The starting design was a 118-residue nanobody modelled against the bacterial ribonuclease VapC. All structures and binding changes described here came from computation, and none was checked by experiment.

Target sequence: MYLVDTNVISEARKGPRANVGVLDFLSEASPGDLYLSVQTIGELRRGVERIRNRGDAPQARLLEDWLDRVLTEYADRILDFDADCAQVWGKLMAPHPQHPIDKQIAAVALIHDLVVVTRNTSDFAGTGVALLDPFQ

Starting nanobody, numbered sequentially along the chain: EVQLVESGGGLVQPGGSLRLSCAASGYTFSLLEFGWYRQAPGKGREFVAAIDSSGNIEYADSVKGRFTISRDNSKNTVYLQMNSLRAEDTAVYYCAAFPPGDALGPYWGQGTQVTVSS

The two are predicted to dock like this:
């Protein structure tokens, strides 16, 4: 079971032009085994709003429509950041304060026993979370 | 649920032509986007061509002008017309289907062998 990070779900949006390793990962995984964190949803919304704030409303609308489809597709597989996750996050942050959002994602993955699927495995160093880089 | 069956591969001389077919079932064909990919011996799978549900088409630079992707919604089939074939086109060719809302992975066919040899 997998917790899919922002860079992987964003790559998947490219469809046939997406990285083949990402396509192979998505093809091999069962749809019911793929989860998103609320942090990933927030990062996707931030990306949409950055484009809107730069004045590219047509592109922002296209990405917003895509984000709405992601929210619908993953509606029962978006994991909250609750008090149990927050306790784990505090433990991860105490020795190493870098990458606080990635450590929140790691905390969600540790609570739910998930493998984090990401291009940026080094950002999760020292968390003990299982990692998979599909880009290669 | 989507099932893809490629056909039309074979042995052909350089400069020759082949037409690959990809028959799709298990989903509403007109809603699918498709891609063709190829994998030469000892190499990774690479993108060849794609066609979306609206008929928009994209090609890899290495095949542009020689290959043509098309779809026939009445036959639930995607085609790859390959003209002016070269030895470097030798590969197993795979069809992939992409359902709408594609946080889900593509579906792959089993592949069909194309060999370009004199």
């Amino acid at each position: 079971m997998y917790l899919v990070d922002t860079n992987v779900i964003s790559e998947a949006r490219k469809g046939p032009r997406a990285n083949v390793g990402v396509l192979d990962f998505l093809s091999e995984a069962s749809p019911g085994d793929l989860y998103l964190s609320v942090q990933t949803i927030g990062e996707l919304r931030r990306g949409v709003e950055r484009i809107r704030n730069r004045g590219d409303a047509p592109q922002a609308r296209l990405l917003e429509d895509w984000l709405d489809r992601v929210l619908t597709e993953y509606a029962d597989r978006i994991l909250d950041f609750d008090a149990d996750c927050a306790q784990v996050w505090g433990k991860l942050m105490a020795p190493h304060p870098q990458h606080p959002i990635d450590k929140q994602i790691a905390a969600v993955a540790l609570i739910h026993d998930l493998v984090v699927v990401t291009r940026n495995t080094s950002d999760f160093a020292g968390t003990g979370v299982a990692l998979l880089d599909p880009f290669q | 649920e989507v099932q893809l069956v490629e056909s039309g591969g074979g042995l052909v001389q350089p400069g020759g032509s082949l037409r690959l077919s990809c028959a799709a079932s298990g989903y509403t064909f007109s809603l699918l986007e498709f891609g063709w990919y190829r994998q030469a011996p000892g190499k990774g799978r690479e993108f060849v061509a794609a066609i979306d549900s609206s008929g928009n088409i994209e090609y890899a630079d290495s095949v542009k002008g020689r290959f043509t992707i098309s779809r026939d919604n009445s036959k639930n089939t995607v085609y790859l017309q390959m003209n002016s074939l070269r030895a470097e086109d030798t590969a197993v060719y795979y069809c992939a289907a992409f359902p709408p809302g594609d946080a889900l992975g593509p579906y792959w066919g089993q592949g069909t062998q194309v060999t370009v040899s004199s």

The nanobody enclosed P16, in a target loop, with E33, Y37, F47, A50 and F98, while its E58 formed a salt bridge with the neighboring R17. Its framework residues R45 and W108 made polar bonds to D24 and S27 on a target helix. In CDR3, A103 lay against the target's Y74, L104 against P31, and P106 against L23 and S27. This design was the first reference, meaning the best so far, on which each variant was built and against which it was judged.

## Variant 1: A103L, P106R

With these CDR3 mutations, the nanobody was expected to be a weaker binder. L103 left the target's Y74 for W66 and V70. R106 hydrogen-bonded to the backbone of A12 but lacked proline's backbone bond to S27. Placing a charge beside the hydrophobic L23 and L26 may have been costly, though neither mutation was tested alone.

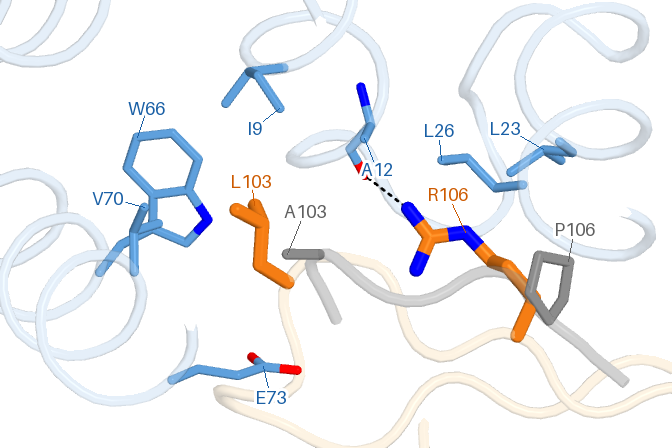
P106R and A103L near target L23, L26, W66 and V70, with old side chains gray, new ones orange and target residues blue. Only one of the repeated predictions is pictured each time, with dashes for its possible hydrogen bonds; some don't hold up in repeat predictions, and the text doesn't count them.

## Variant 2: E33H, A50P, L104M, G105S

This combination was expected to be a much weaker binder. It could not be placed reliably on the target, so its contacts were unknown. It altered both the surroundings of the target's P16 and the CDR3 stretch near P31, leaving the cause open.

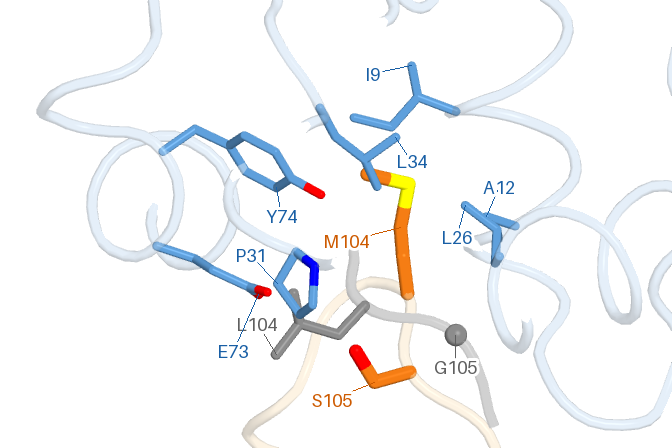
L104M and G105S near target L26, P31 and Y74.

## Variant 3: G105L

A weaker binder was expected from G105L in CDR3. Glycine had only grazed the target's L26 and S27, whereas leucine rested against L26 and P31. The binder's L104 moved from P31 to I9 and Y74, and P106 lost its bond to S27. The added hydrophobic contact apparently did not pay for accommodating a branched side chain.

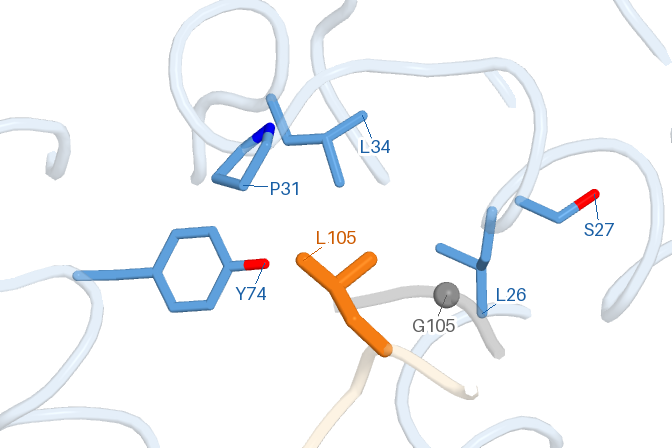
G105L beside target L26, S27 and P31.

## Variant 4: E33I, G105D

Pairing E33I in CDR1 with G105D gave what was expected to be a far weaker binder. I33 kept the contact with the target's P16, and L104 and P106 changed contacts as in variant 3. D105, however, lay near the target's E73, suggesting repulsion between negative charges.

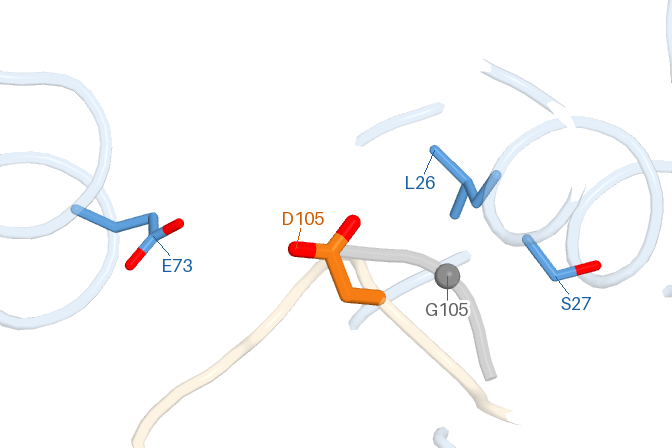
G105D near target L26, S27 and E73.

## Variant 5: F98M

F98M alone was expected to make a much weaker binder. The phenylalanine in CDR3 had spanned the target's G15, P16 and L23, and with methionine no dependable binding position emerged. A flexible chain probably could not replace the broad, rigid ring bridging loop and helix.

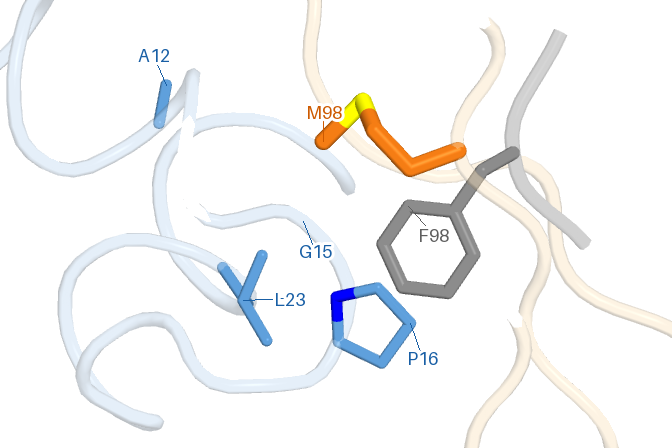
F98M beside target G15, P16 and L23.

## Variant 6: G105N

Predicted binding was essentially unchanged by G105N. Asparagine only brushed the target's L26, P31, L34 and E73. L104 again shifted and P106 again lost its bond to S27, so those changes alone could not explain variants 3 and 4. Asparagine resembles aspartate without the charge, which supported the repulsion idea.

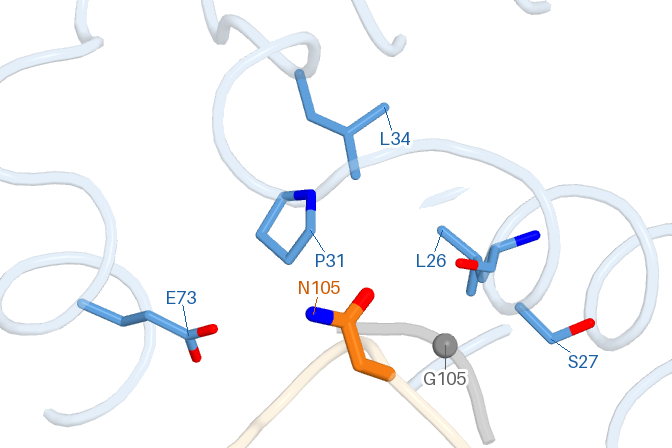
G105N near target L26, P31, L34 and E73.

## Variant 7: E33I

On its own, E33I was expected to yield a stronger binder. Both side chains touched the target's P16, so the gain probably came from chemistry: isoleucine suits a nonpolar proline ring, while glutamate pays to shed water there. The result also pointed to G105D as the liability in variant 4. E33I was carried into the new reference.

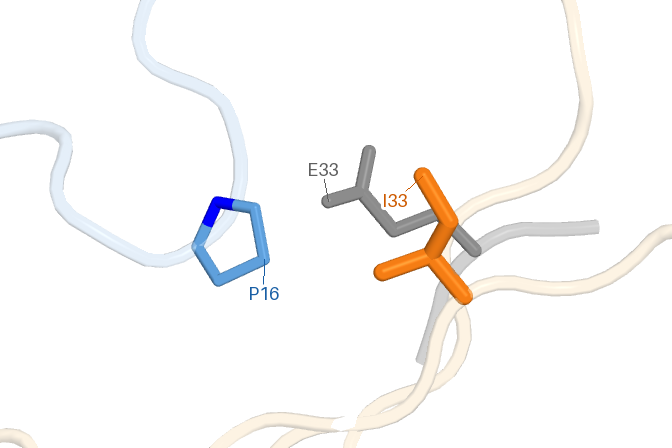
E33I against target P16.

## Variant 8: A50T, E58L, F98Y, D102F

These mutations were expected to produce a far weaker binder. T50 and Y98 kept their predecessors' contacts, but L58 could not form the salt bridge to the target's R17. D102, which paired with R69 in the current reference, became a phenylalanine that only skimmed A12, R13 and E73. The lost charge pairs were plausible causes, as was crowding around P16, which the binder's F47 no longer touched.

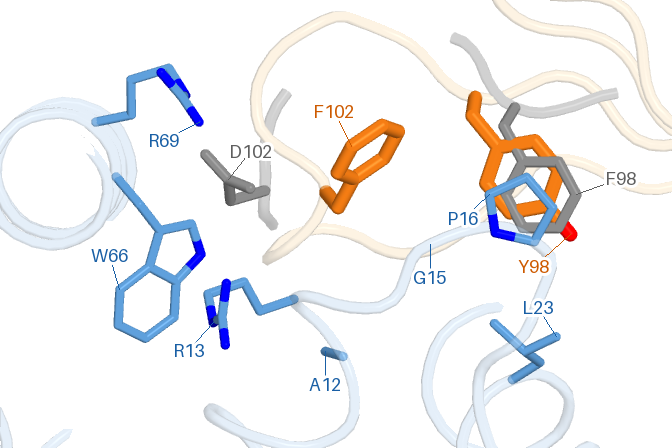
D102F and F98Y with target G15, P16, L23 and R69.

## Variant 9: I57T, E58D

A stronger binder was expected from this CDR2 pair. Position 57 had no lasting contact with the target before or after. The shorter D58 kept the salt bridge to R17, while the binder's Y59 gained a backbone hydrogen bond to R17 and Y37 settled against P16. The shorter acid may have drawn the target loop closer, although its effect was not isolated. Both mutations joined the reference.

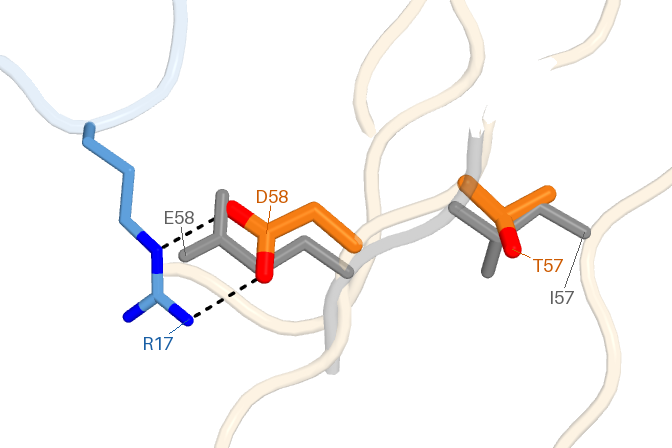
E58D and I57T near target R17.

## Variant 10: S53T, A103P

The variant carrying S53T and A103P was expected to be a weaker binder. Position 53 in CDR2 stayed clear of the target. A103 had touched Y74 and made a backbone hydrogen bond to E73; proline, which has no backbone NH, gave up both and leaned on W66, V70 and E73. The binder's D102 gained a hydrogen bond to Y74 but lost its salt bridge to R69, possibly a poor trade.

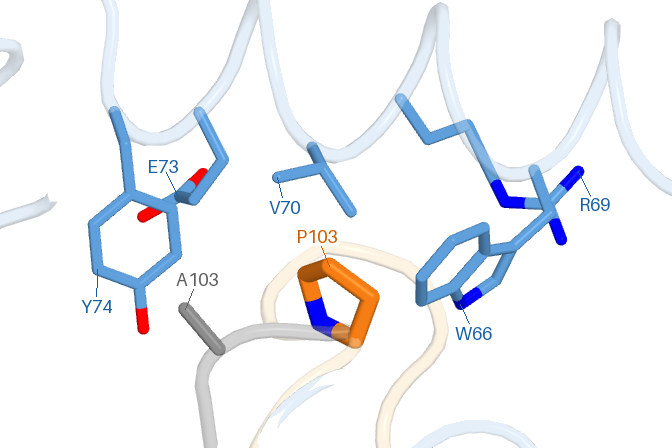
A103P among target W66, V70, E73 and Y74.

## Variant 11: D58Q, D102R, A103R, G105W

This set was expected to be a much weaker binder, and its placement on the target was uncertain. It removed the acids that had paired with the target's R17 and R69 and put bulky residues into CDR3. Either could have disrupted the fit.

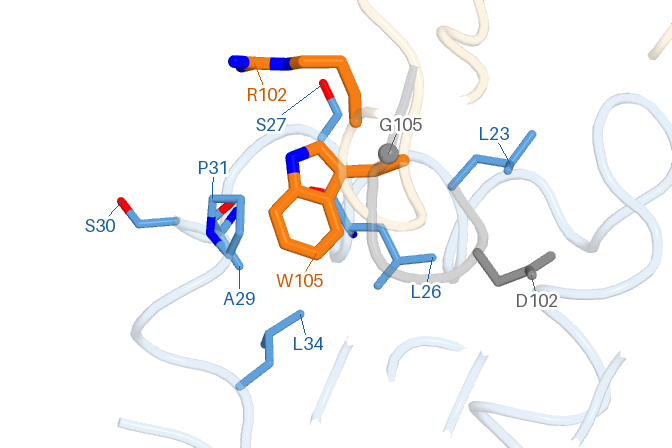
D102R and G105W with target L26, S27 and P31, the variant laid onto the earlier design's pose.

## Variant 12: D58E, Y59G, F98N, A103L

Together, these changes were expected to give a far weaker binder. No trustworthy complex was obtained. Losing the F98 ring was a likely contributor, given variant 5, but the binder residues holding the target's R17 had changed too.

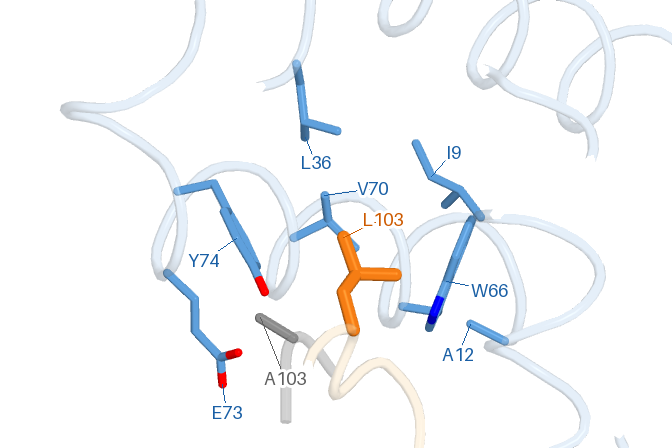
A103L near target W66, V70, E73 and Y74.

## Variant 13: P106V

With P106V in CDR3, the nanobody was expected to bind about as well as the reference. Valine kept the contacts with the target's L23 and S27 and reached L26, but lacked the backbone bond to S27. The binder's W108 gained contact with L23, while D102 lost its salt bridge to R69. Gains and losses seemed to cancel, and the reference stood.

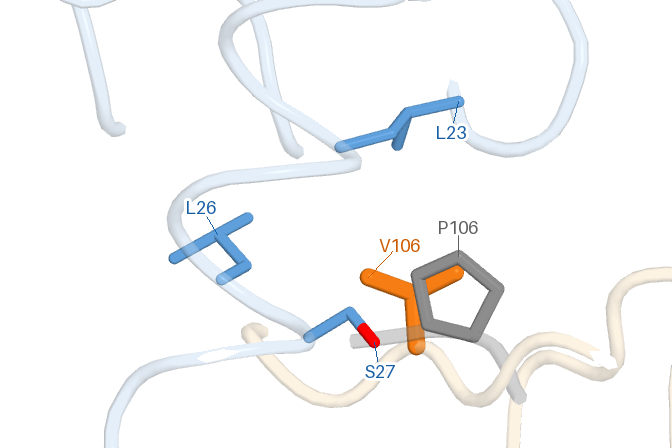
P106V against target L23, L26 and S27.

## Variant 14: D58E, Y59R, F98S, A103I

A much weaker binder was expected here, with no well-defined binding position. Serine could hardly cover the target's G15, P16 and L23 as F98 had, and R59 added positive charge near R17. Their separate effects were unknown.

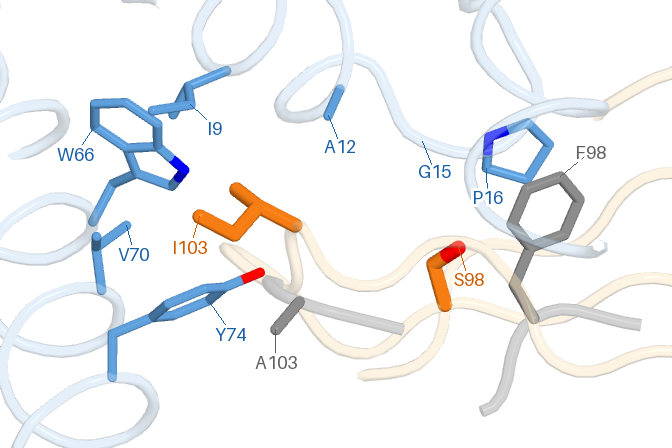
A103I and F98S with target G15, P16, W66 and V70.

## Variant 15: P100V, D102H, A103P, P106V

This reworked CDR3 was expected to be a stronger binder. V100 lightly touched the target's R69, where proline had made no consistent contact. D102 had paired with R69 but also sat near the negative E73; H102 instead hydrogen-bonded to E73. P103 nestled against W66, R69 and V70, V106 covered L23, L26 and S27, and L104 moved to I9 and Y74.

A103P had appeared in a variant predicted to be weaker, and P106V alone had been neutral. Relieving repulsion at position 102 may have let their hydrophobic contacts pay off, but no single mutation could be credited. All four were kept.

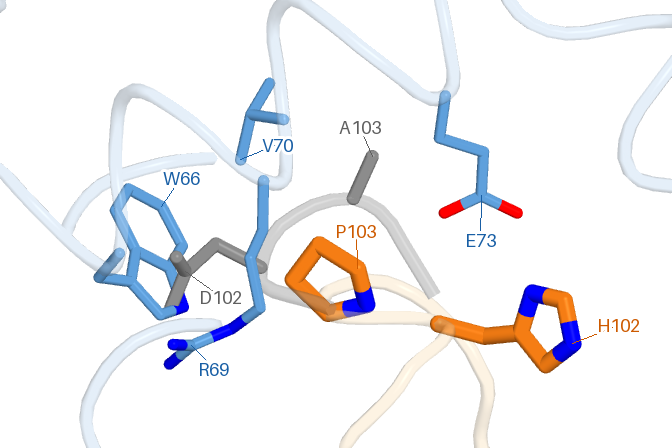
A103P and D102H with target W66, R69, V70 and E73, the old binder laid onto the new pose.

## The final design

Variant 15 was the best overall, carrying E33I, I57T, E58D, P100V, D102H, A103P and P106V. Its interface was modelled with confidence, and it was expected to be a far stronger binder than the starting design.

Final sequence: EVQLVESGGGLVQPGGSLRLSCAASGYTFSLLIFGWYRQAPGKGREFVAAIDSSGNTDYADSVKGRFTISRDNSKNTVYLQMNSLRAEDTAVYYCAAFPVGHPLGVYWGQGTQVTVSS

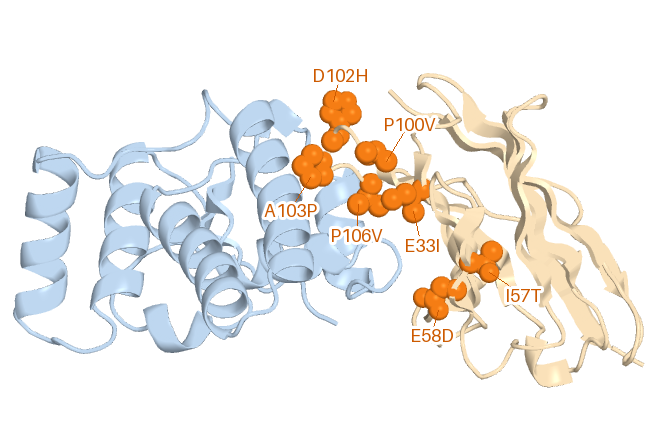
The final complex, with the target pale blue, the binder pale orange and side chains that differ from the start as orange spheres.

At the target's G15–R17 loop, the predictions favored nonpolar surroundings for P16, supplied by the binder's I33, Y37, F47, A50 and especially F98. For R17 they favored an acid at position 58, with aspartate in the best design. Along the helices, they favored hydrophobic residues at binder positions 103, 104 and 106, facing W66 and V70, I9 and Y74, and L23 and L26 respectively. Histidine at 102 offered E73 a hydrogen-bonding partner, while the framework's R45 and W108 held D24 and S27.

The predictions argued against replacing F98, placing a charge beside P16, or putting leucine or aspartate at 105, where glycine or asparagine was tolerated. Variants that removed the acid at 58 also fared poorly, though always alongside other mutations.